# Nanobody recognition of a luciferase domain-containing protein

Target, a luciferase domain-containing protein from Actinomycetota: MPEKTATANAVITAEVASWPGVEVAPHRFGGVAFMVGRRELGHLHGDRLADLPLTRALRDELLDAGRVEAHHVLPDSGWASRRIRTEDDVRDVIELLRLQYDRAMARRAS

Starting nanobody, numbered sequentially along the chain: QVQLVESGGGLVQAEGSLRLSCLVSGDIFSLSILGWYRQAPGKQREFVARIFYLDDTEYADSVRGRFTISKDNSKKTLYLQMGSLQPEDTAVYYCRLVSDGSYWGQGTQVTVSS

This is the structural model for those sequences.
Amino acid sequence: MPEKTATANAVITAEVASWPGVEVAPHRFGGVAFMVGRRELGHLHGDRLADLPLTRALRDELLDAGRVEAHHVLPDSGWASRRIRTEDDVRDVIELLRLQYDRAMARRAS
Amino acid sequence: QVQLVESGGGLVQAEGSLRLSCLVSGDIFSLSILGWYRQAPGKQREFVARIFYLDDTEYADSVRGRFTISKDNSKKTLYLQMGSLQPEDTAVYYCRLVSDGSYWGQGTQVTVSS
């Protein structure tokens, strides 16, 4: 029998926090933010939504591909949202956070 | 400076094959969404294929099953393997890289004769 179900937040946080240099910070309303130095990779609202501060170009490409949605509060920003309903969504959120992480680490190395 | 240089275009008979390459200079290749677009004279540039950061791919319906996008991070090279070519595939093919901005190559001509 599978063990008790881990929440999406717990699964994502466990993976992302394992990446060197990532700090997990509180986010408003009981959420979590993932930081590399002063740069935010993204944050979670409970188990249901991830928000990511993408470049406009990346956001636009990912919107076009249906991989993210415009941020529901800040639709004119570089922020994009991914709803979390399935295991595929969890995997995709981790992949988007990994993209943000690799970009952040490349900037620090230069 | 990010520069994209396409190669591999040319003249080919219908049902033939070509492989396009796009060499990317600069450090952002492996941090990017990469793709191919094409433009026939007098027509709008259209999407052909793209490959996402972690290797998921998408294709335009008109090329699905005939074209294959791939990349080699160590060589900073994006590829398009084109098979079963038809005259309607005739166009200038452009490499595109999306990261902090959108970057385009100069294009390579593909001409498919009947």

All structures and binding effects described here were computed, and none is an experimental observation.

## Round 1: S99D and D100R

In the binder's CDR3, Ser99 made a backbone hydrogen bond to target Thr55, while Asp100 grazed target Thr55, Ala57, Arg103 and Arg107. Substituting Asp and Arg, respectively, was predicted to destabilize the complex severely, so the starting design remained the reference, the best design so far. The variant could not be placed reliably. Arg100 may have been repelled by the target arginines, although the substitutions were not tested separately.

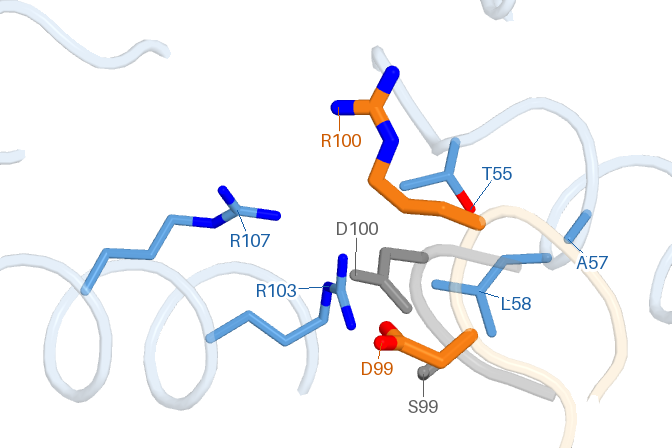
S99D and D100R laid onto the earlier pose near target Thr55, Arg103 and Arg107, with old side chains gray, new ones orange and target residues blue. The close-ups each come from a single predicted structure, whose polar contacts are dashed; some don't hold up in repeat predictions, and the text doesn't count them.

## Round 2: Y53L and S99N

Tyr53 of CDR2 lay against target Arg98, Leu99 and Asp102, hydrogen bonding to the last. It became Leu, while Ser99, the partner of target Thr55, became Asn. The variant ranked worse, and its pose was uncertain. Leucine lacks tyrosine's ring and hydroxyl, a plausible cost, but Asn99 may also have contributed.

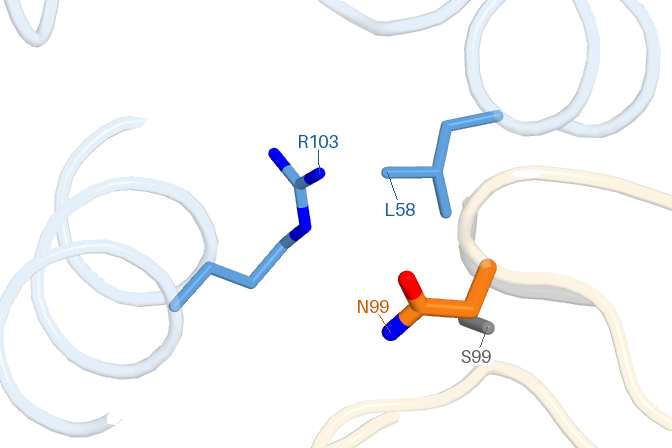
S99N with target Leu58 and Arg103.

## Round 3: D100N and S102M

These CDR3 substitutions replaced Asp100, near target Arg103 and Arg107, and Ser102, which brushed target Ala57. Together they were predicted to be strongly deleterious. No dependable pose emerged. Losing a negative charge beside the arginines could have been responsible, as could methionine's bulk.

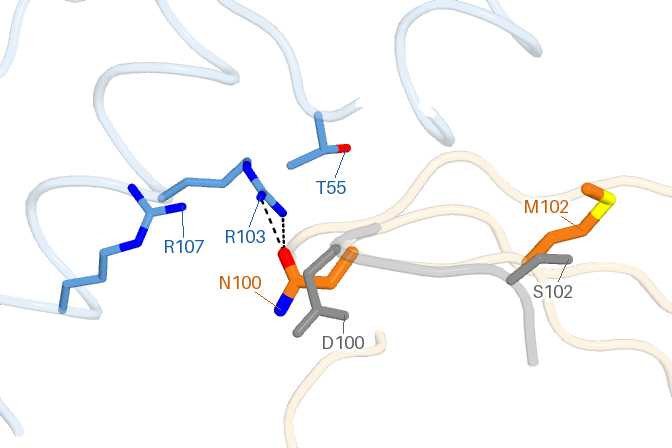
D100N and S102M with target Thr55, Arg103 and Arg107.

## Round 4: S30V and F52L

Ser30 of CDR1 had no persistent target contact, whereas Phe52 of CDR2 rested on target Leu62, Ala65 and Arg67. Their replacement by Val and Leu was predicted to stabilize the complex, and the variant became the reference.

Val30 also stayed clear of the target, and Leu52 retained only the Arg67 contact. Elsewhere, binder Glu58 gained a salt bridge to target Arg67, and binder Ser99 and Asp100 gained a hydrogen bond and a salt bridge, respectively, to target Arg103. A small shift in fit may have favored these polar contacts, but neither substitution could be credited alone.

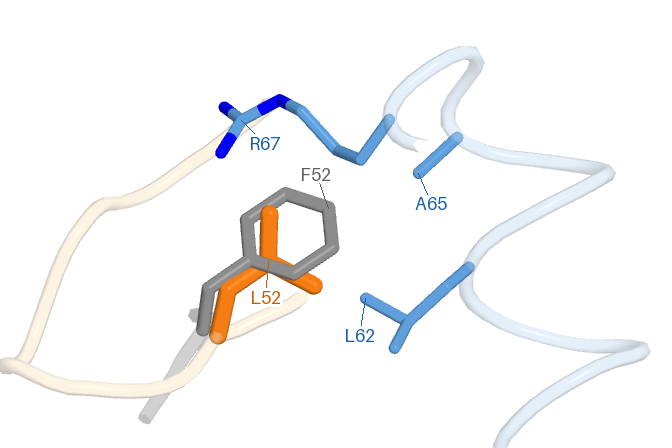
F52L with target Leu62, Ala65 and Arg67.

## Round 5: Y53H and D100G

In the new reference, binder Tyr53 leaned on target Leu99, and binder Asp100 formed salt bridges with target Arg103 and Arg107. The variant carrying His53 and Gly100 ranked far worse and had no trustworthy pose. Histidine offers less hydrophobic surface and glycine no charge, so either site could have suffered.

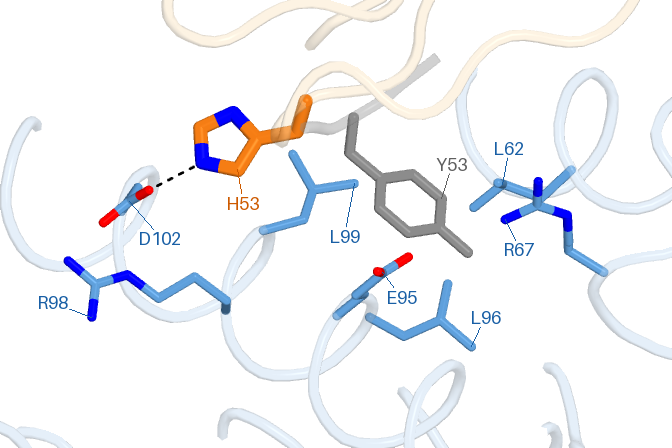
Y53H with surrounding target residues, including Arg98, Leu99 and Asp102.

## Round 6: S32N

Ser32 of CDR1 made no lasting contact with the target. Changing it to Asn was predicted to be deleterious. Asn32 made none either, yet the hydrogen bond between binder Ser99 and target Arg103 disappeared. This suggested an indirect effect, perhaps through loop shape.

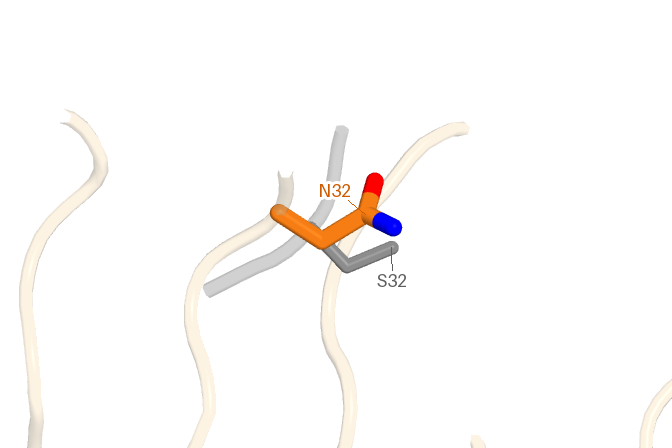
S32N, with no target residue close enough to be drawn.

## Round 7: S99N

Binder Ser99, now hydrogen bonded to target Arg103 as well as Thr55, was replaced by Asn alone. This was predicted to destabilize the complex. The backbone bond to Thr55 survived, but the bond to Arg103 was lost. Serine's short side chain probably positioned its hydroxyl in a way the longer amide could not match.

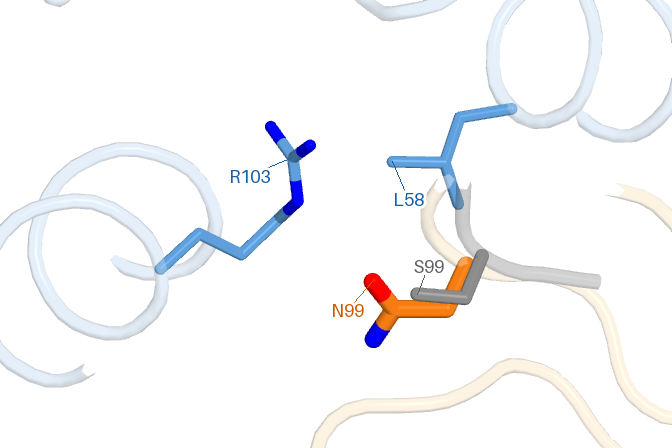
S99N beside target Leu58 and Arg103.

## Round 8: V98I

Val98 of CDR3 nestled against Ala57, Leu58 and Glu61 on a target helix. Isoleucine added just one methylene group, and the variant ranked far worse. The modelled pose became unreliable, suggesting that this site had little spare room.

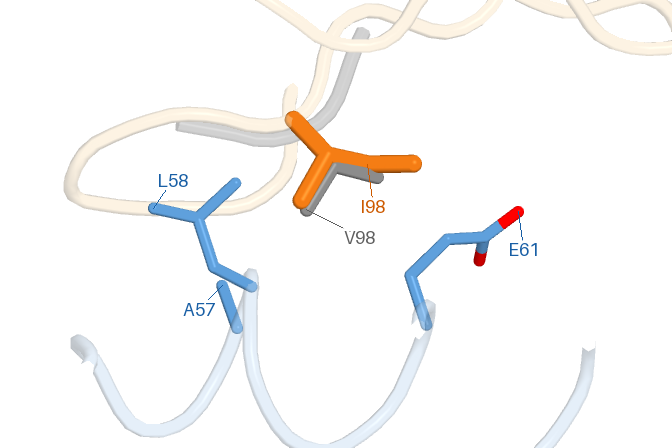
V98I with target Ala57, Leu58 and Glu61.

## Round 9: I33A and L52G

Ile33 of CDR1 covered target Leu58, Glu61 and Leu62, while binder Leu52 touched target Arg67. Trimming them to Ala and Gly was predicted to be deleterious. The nanobody adopted a different pose, with Ala33 skimming target Ala14 and Ser18, and Gly52 skimming target Glu15. Removing so much hydrophobic surface at once probably left too little to hold the original arrangement.

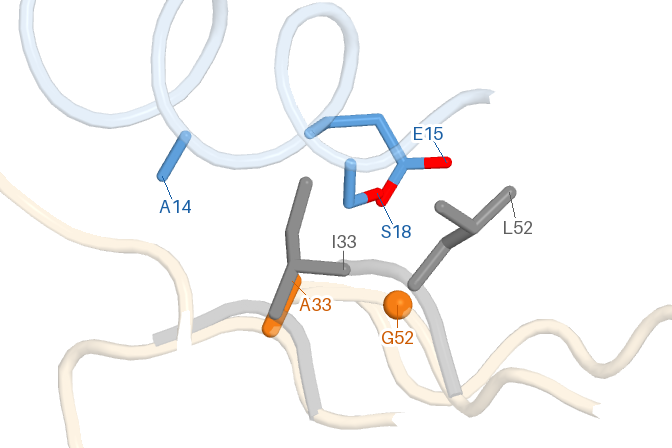
I33A and L52G, with the old binder laid onto the new pose near target Ala14, Glu15 and Ser18.

## Round 10: E58N

Glu58 of CDR2, which formed a salt bridge with target Arg67, was exchanged for neutral Asn. The substitution was predicted to be beneficial and was carried into the reference. Asn58 gave up the bridge and made only glancing contact with target Ala65, so the contacts did not explain the gain. An exposed salt bridge may contribute little once the cost of displacing water is paid.

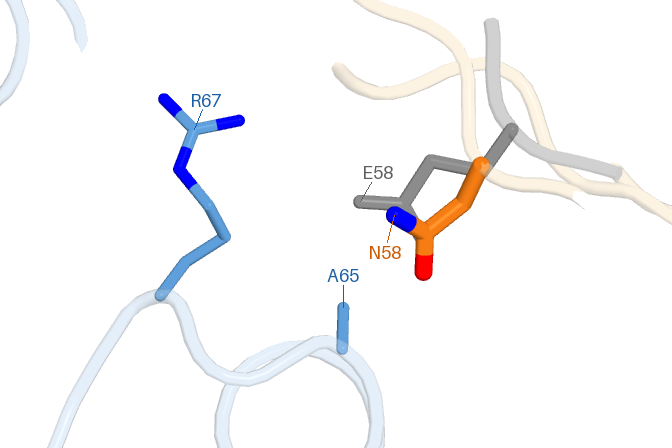
E58N with target Ala65 and Arg67.

## Round 11: S99E and G101V

Binder Ser99 was hydrogen bonded to target Thr55 and Arg103, and nearby Gly101 lightly touched target Ala57. With Glu and Val in their places, the design ranked far worse. Glu99 kept the backbone bond to Thr55 but traded the Arg103 bond for a salt bridge to target Arg107, while Val101 still only brushed Ala57. The trade may have been unfavorable, or valine may have strained a loop that relied on glycine's flexibility.

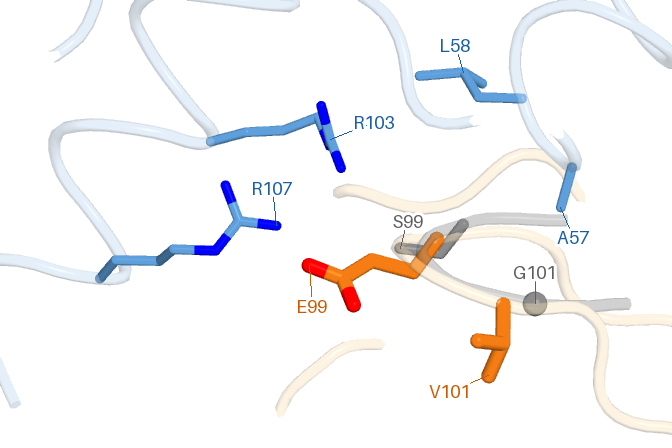
S99E and G101V with target Ala57, Leu58, Arg103 and Arg107.

## Round 12: L52R and D100Y

Binder Leu52, resting on target Arg67, became Arg, and binder Asp100, paired with target Arg103 and Arg107, became Tyr. The combination was predicted to destabilize the complex greatly, and no convincing pose was found. Placing a positive charge beside Arg67 and removing a negative one from CDR3 were both plausible causes.

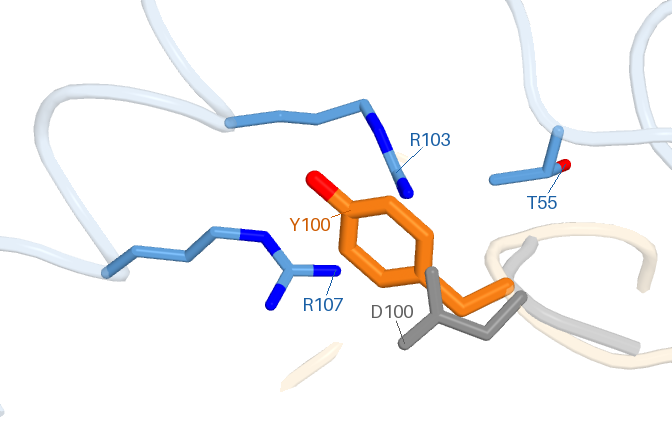
D100Y laid onto the earlier pose near target Thr55, Arg103 and Arg107.

## Round 13: S32N

Binder Ser32, still without a stable target contact, was again changed to Asn, this time with Asn58 present. The predicted effect was strongly deleterious. Asn32 stayed off the target, but binder Tyr53 left target Arg98 and Asp102, losing its hydrogen bond, and met target Leu62, Glu95 and Leu96 instead. As in round 6, position 32 appeared to influence how other residues were presented.

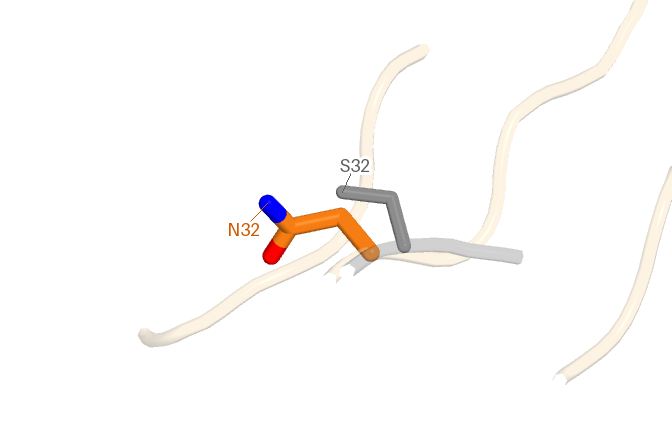
S32N, shown without target residues because none lies close enough.

## Round 14: V98N

Binder Val98, seated against target Ala57, Leu58 and Glu61, was replaced by the similarly sized but polar Asn. The variant ranked far worse and could not be positioned with confidence. Together with round 8, this implied that the site required both a compact shape and a nonpolar surface.

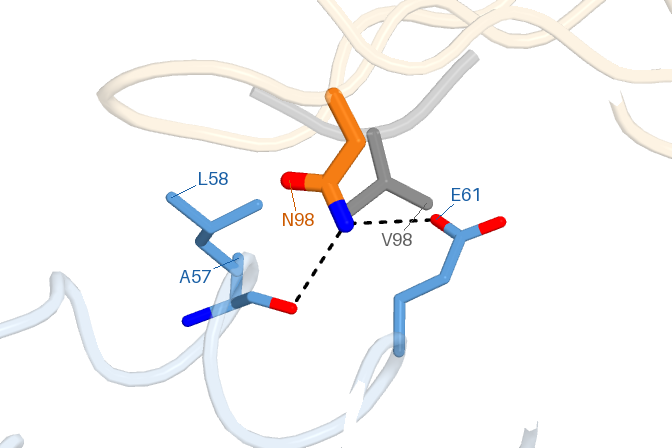
V98N with target Ala57, Leu58 and Glu61.

## Round 15: L52F and L54F

In CDR2, Leu52 contacted target Arg67 and Leu54 contacted target Glu95. Changing both to Phe was predicted to stabilize the complex, and this variant became the reference.

The restored Phe52 again spanned target Leu62, Ala65 and Arg67. Phe54 lay against target Glu95 and Arg98, while binder Tyr53 released Arg98 and binder Asp56 approached the like-charged Glu95. Broader aromatic packing apparently outweighed any repulsion, although the contribution of each ring was not isolated.

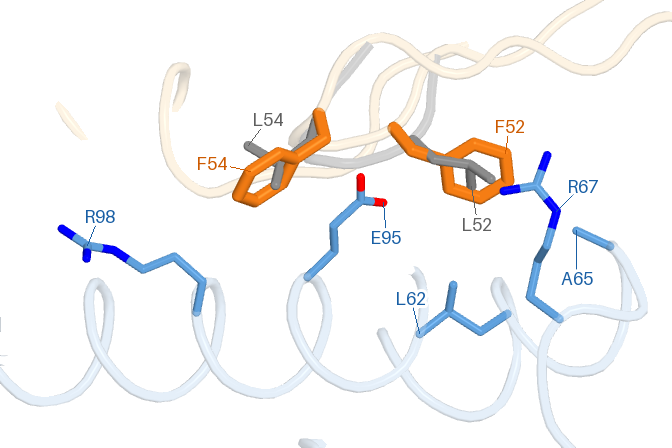
L52F and L54F with target Leu62, Ala65, Arg67, Glu95 and Arg98.

## Round 16: L31Y and D100E

Leu31 of CDR1 sat against target Asp102 and Arg103, and binder Asp100 bridged target Arg103 and Arg107. Substituting Tyr and Glu was predicted to be strongly deleterious. Glu100 preserved the salt bridges, while Tyr31 kept Asp102 but exchanged Arg103 for target Ala106. The larger ring may have fitted poorly, or the longer acid may have paired with poorer geometry.

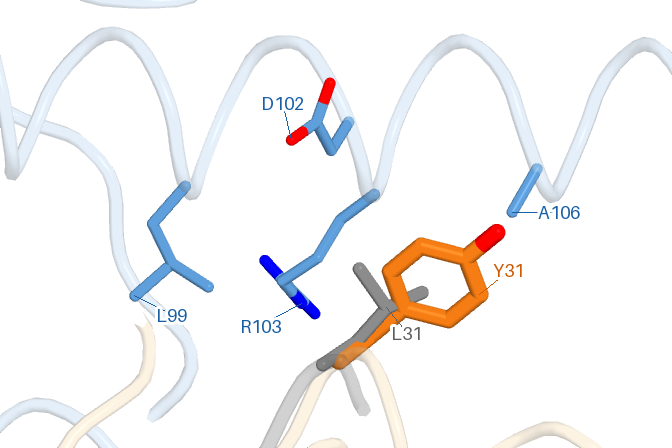
L31Y with target Leu99, Asp102, Arg103 and Ala106.

## The resulting design

The best design came from round 15 and differed from the start by S30V, L54F and E58N. It ranked far better than the starting nanobody, and its interface was predicted with moderate confidence.

Final sequence: QVQLVESGGGLVQAEGSLRLSCLVSGDIFVLSILGWYRQAPGKQREFVARIFYFDDTNYADSVRGRFTISKDNSKKTLYLQMGSLQPEDTAVYYCRLVSDGSYWGQGTQVTVSS

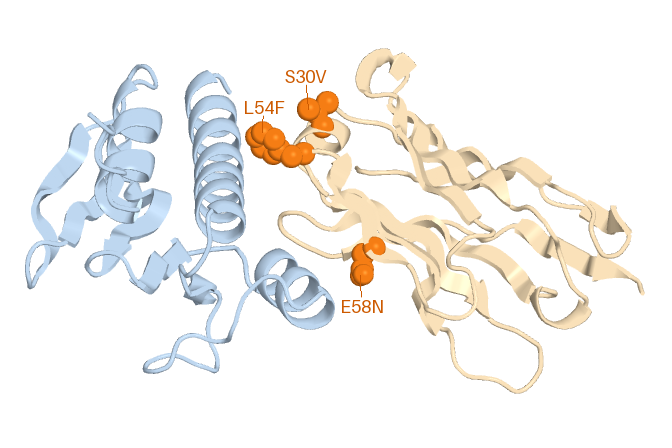
The final complex, with the target pale blue, the binder pale orange and side chains that differ from the start as orange spheres.

## What the target wants from a binder

The predictions favored nonpolar side chains against the target helix bearing Leu58 and Leu62: Ile33, Phe52 and a compact Val98, where neither Ile nor Asn was tolerated. Leu also served at binder position 52, but designs with Gly or Arg there ranked lower. Binder Arg50 paired with target Glu61 and Asp64, binder Arg96 with Glu61, and binder Asp56 with target Arg67, though these residues were never varied.

Along the helical stretch from target Glu95 to Arg107, the favored binder residues were Leu31, the aromatic Tyr53 and Phe54, a small hydrogen-bonding Ser99, and Asp100 facing the arginines. Every design that replaced Asp100 ranked far worse, although each carried another substitution.

The predictions argued against Asn at binder positions 32 and 99, and against stripping side chains from 33 and 52 together. They also gave no reason to pursue salt bridges for their own sake: neutral Asn58 ranked better than a glutamate that made one.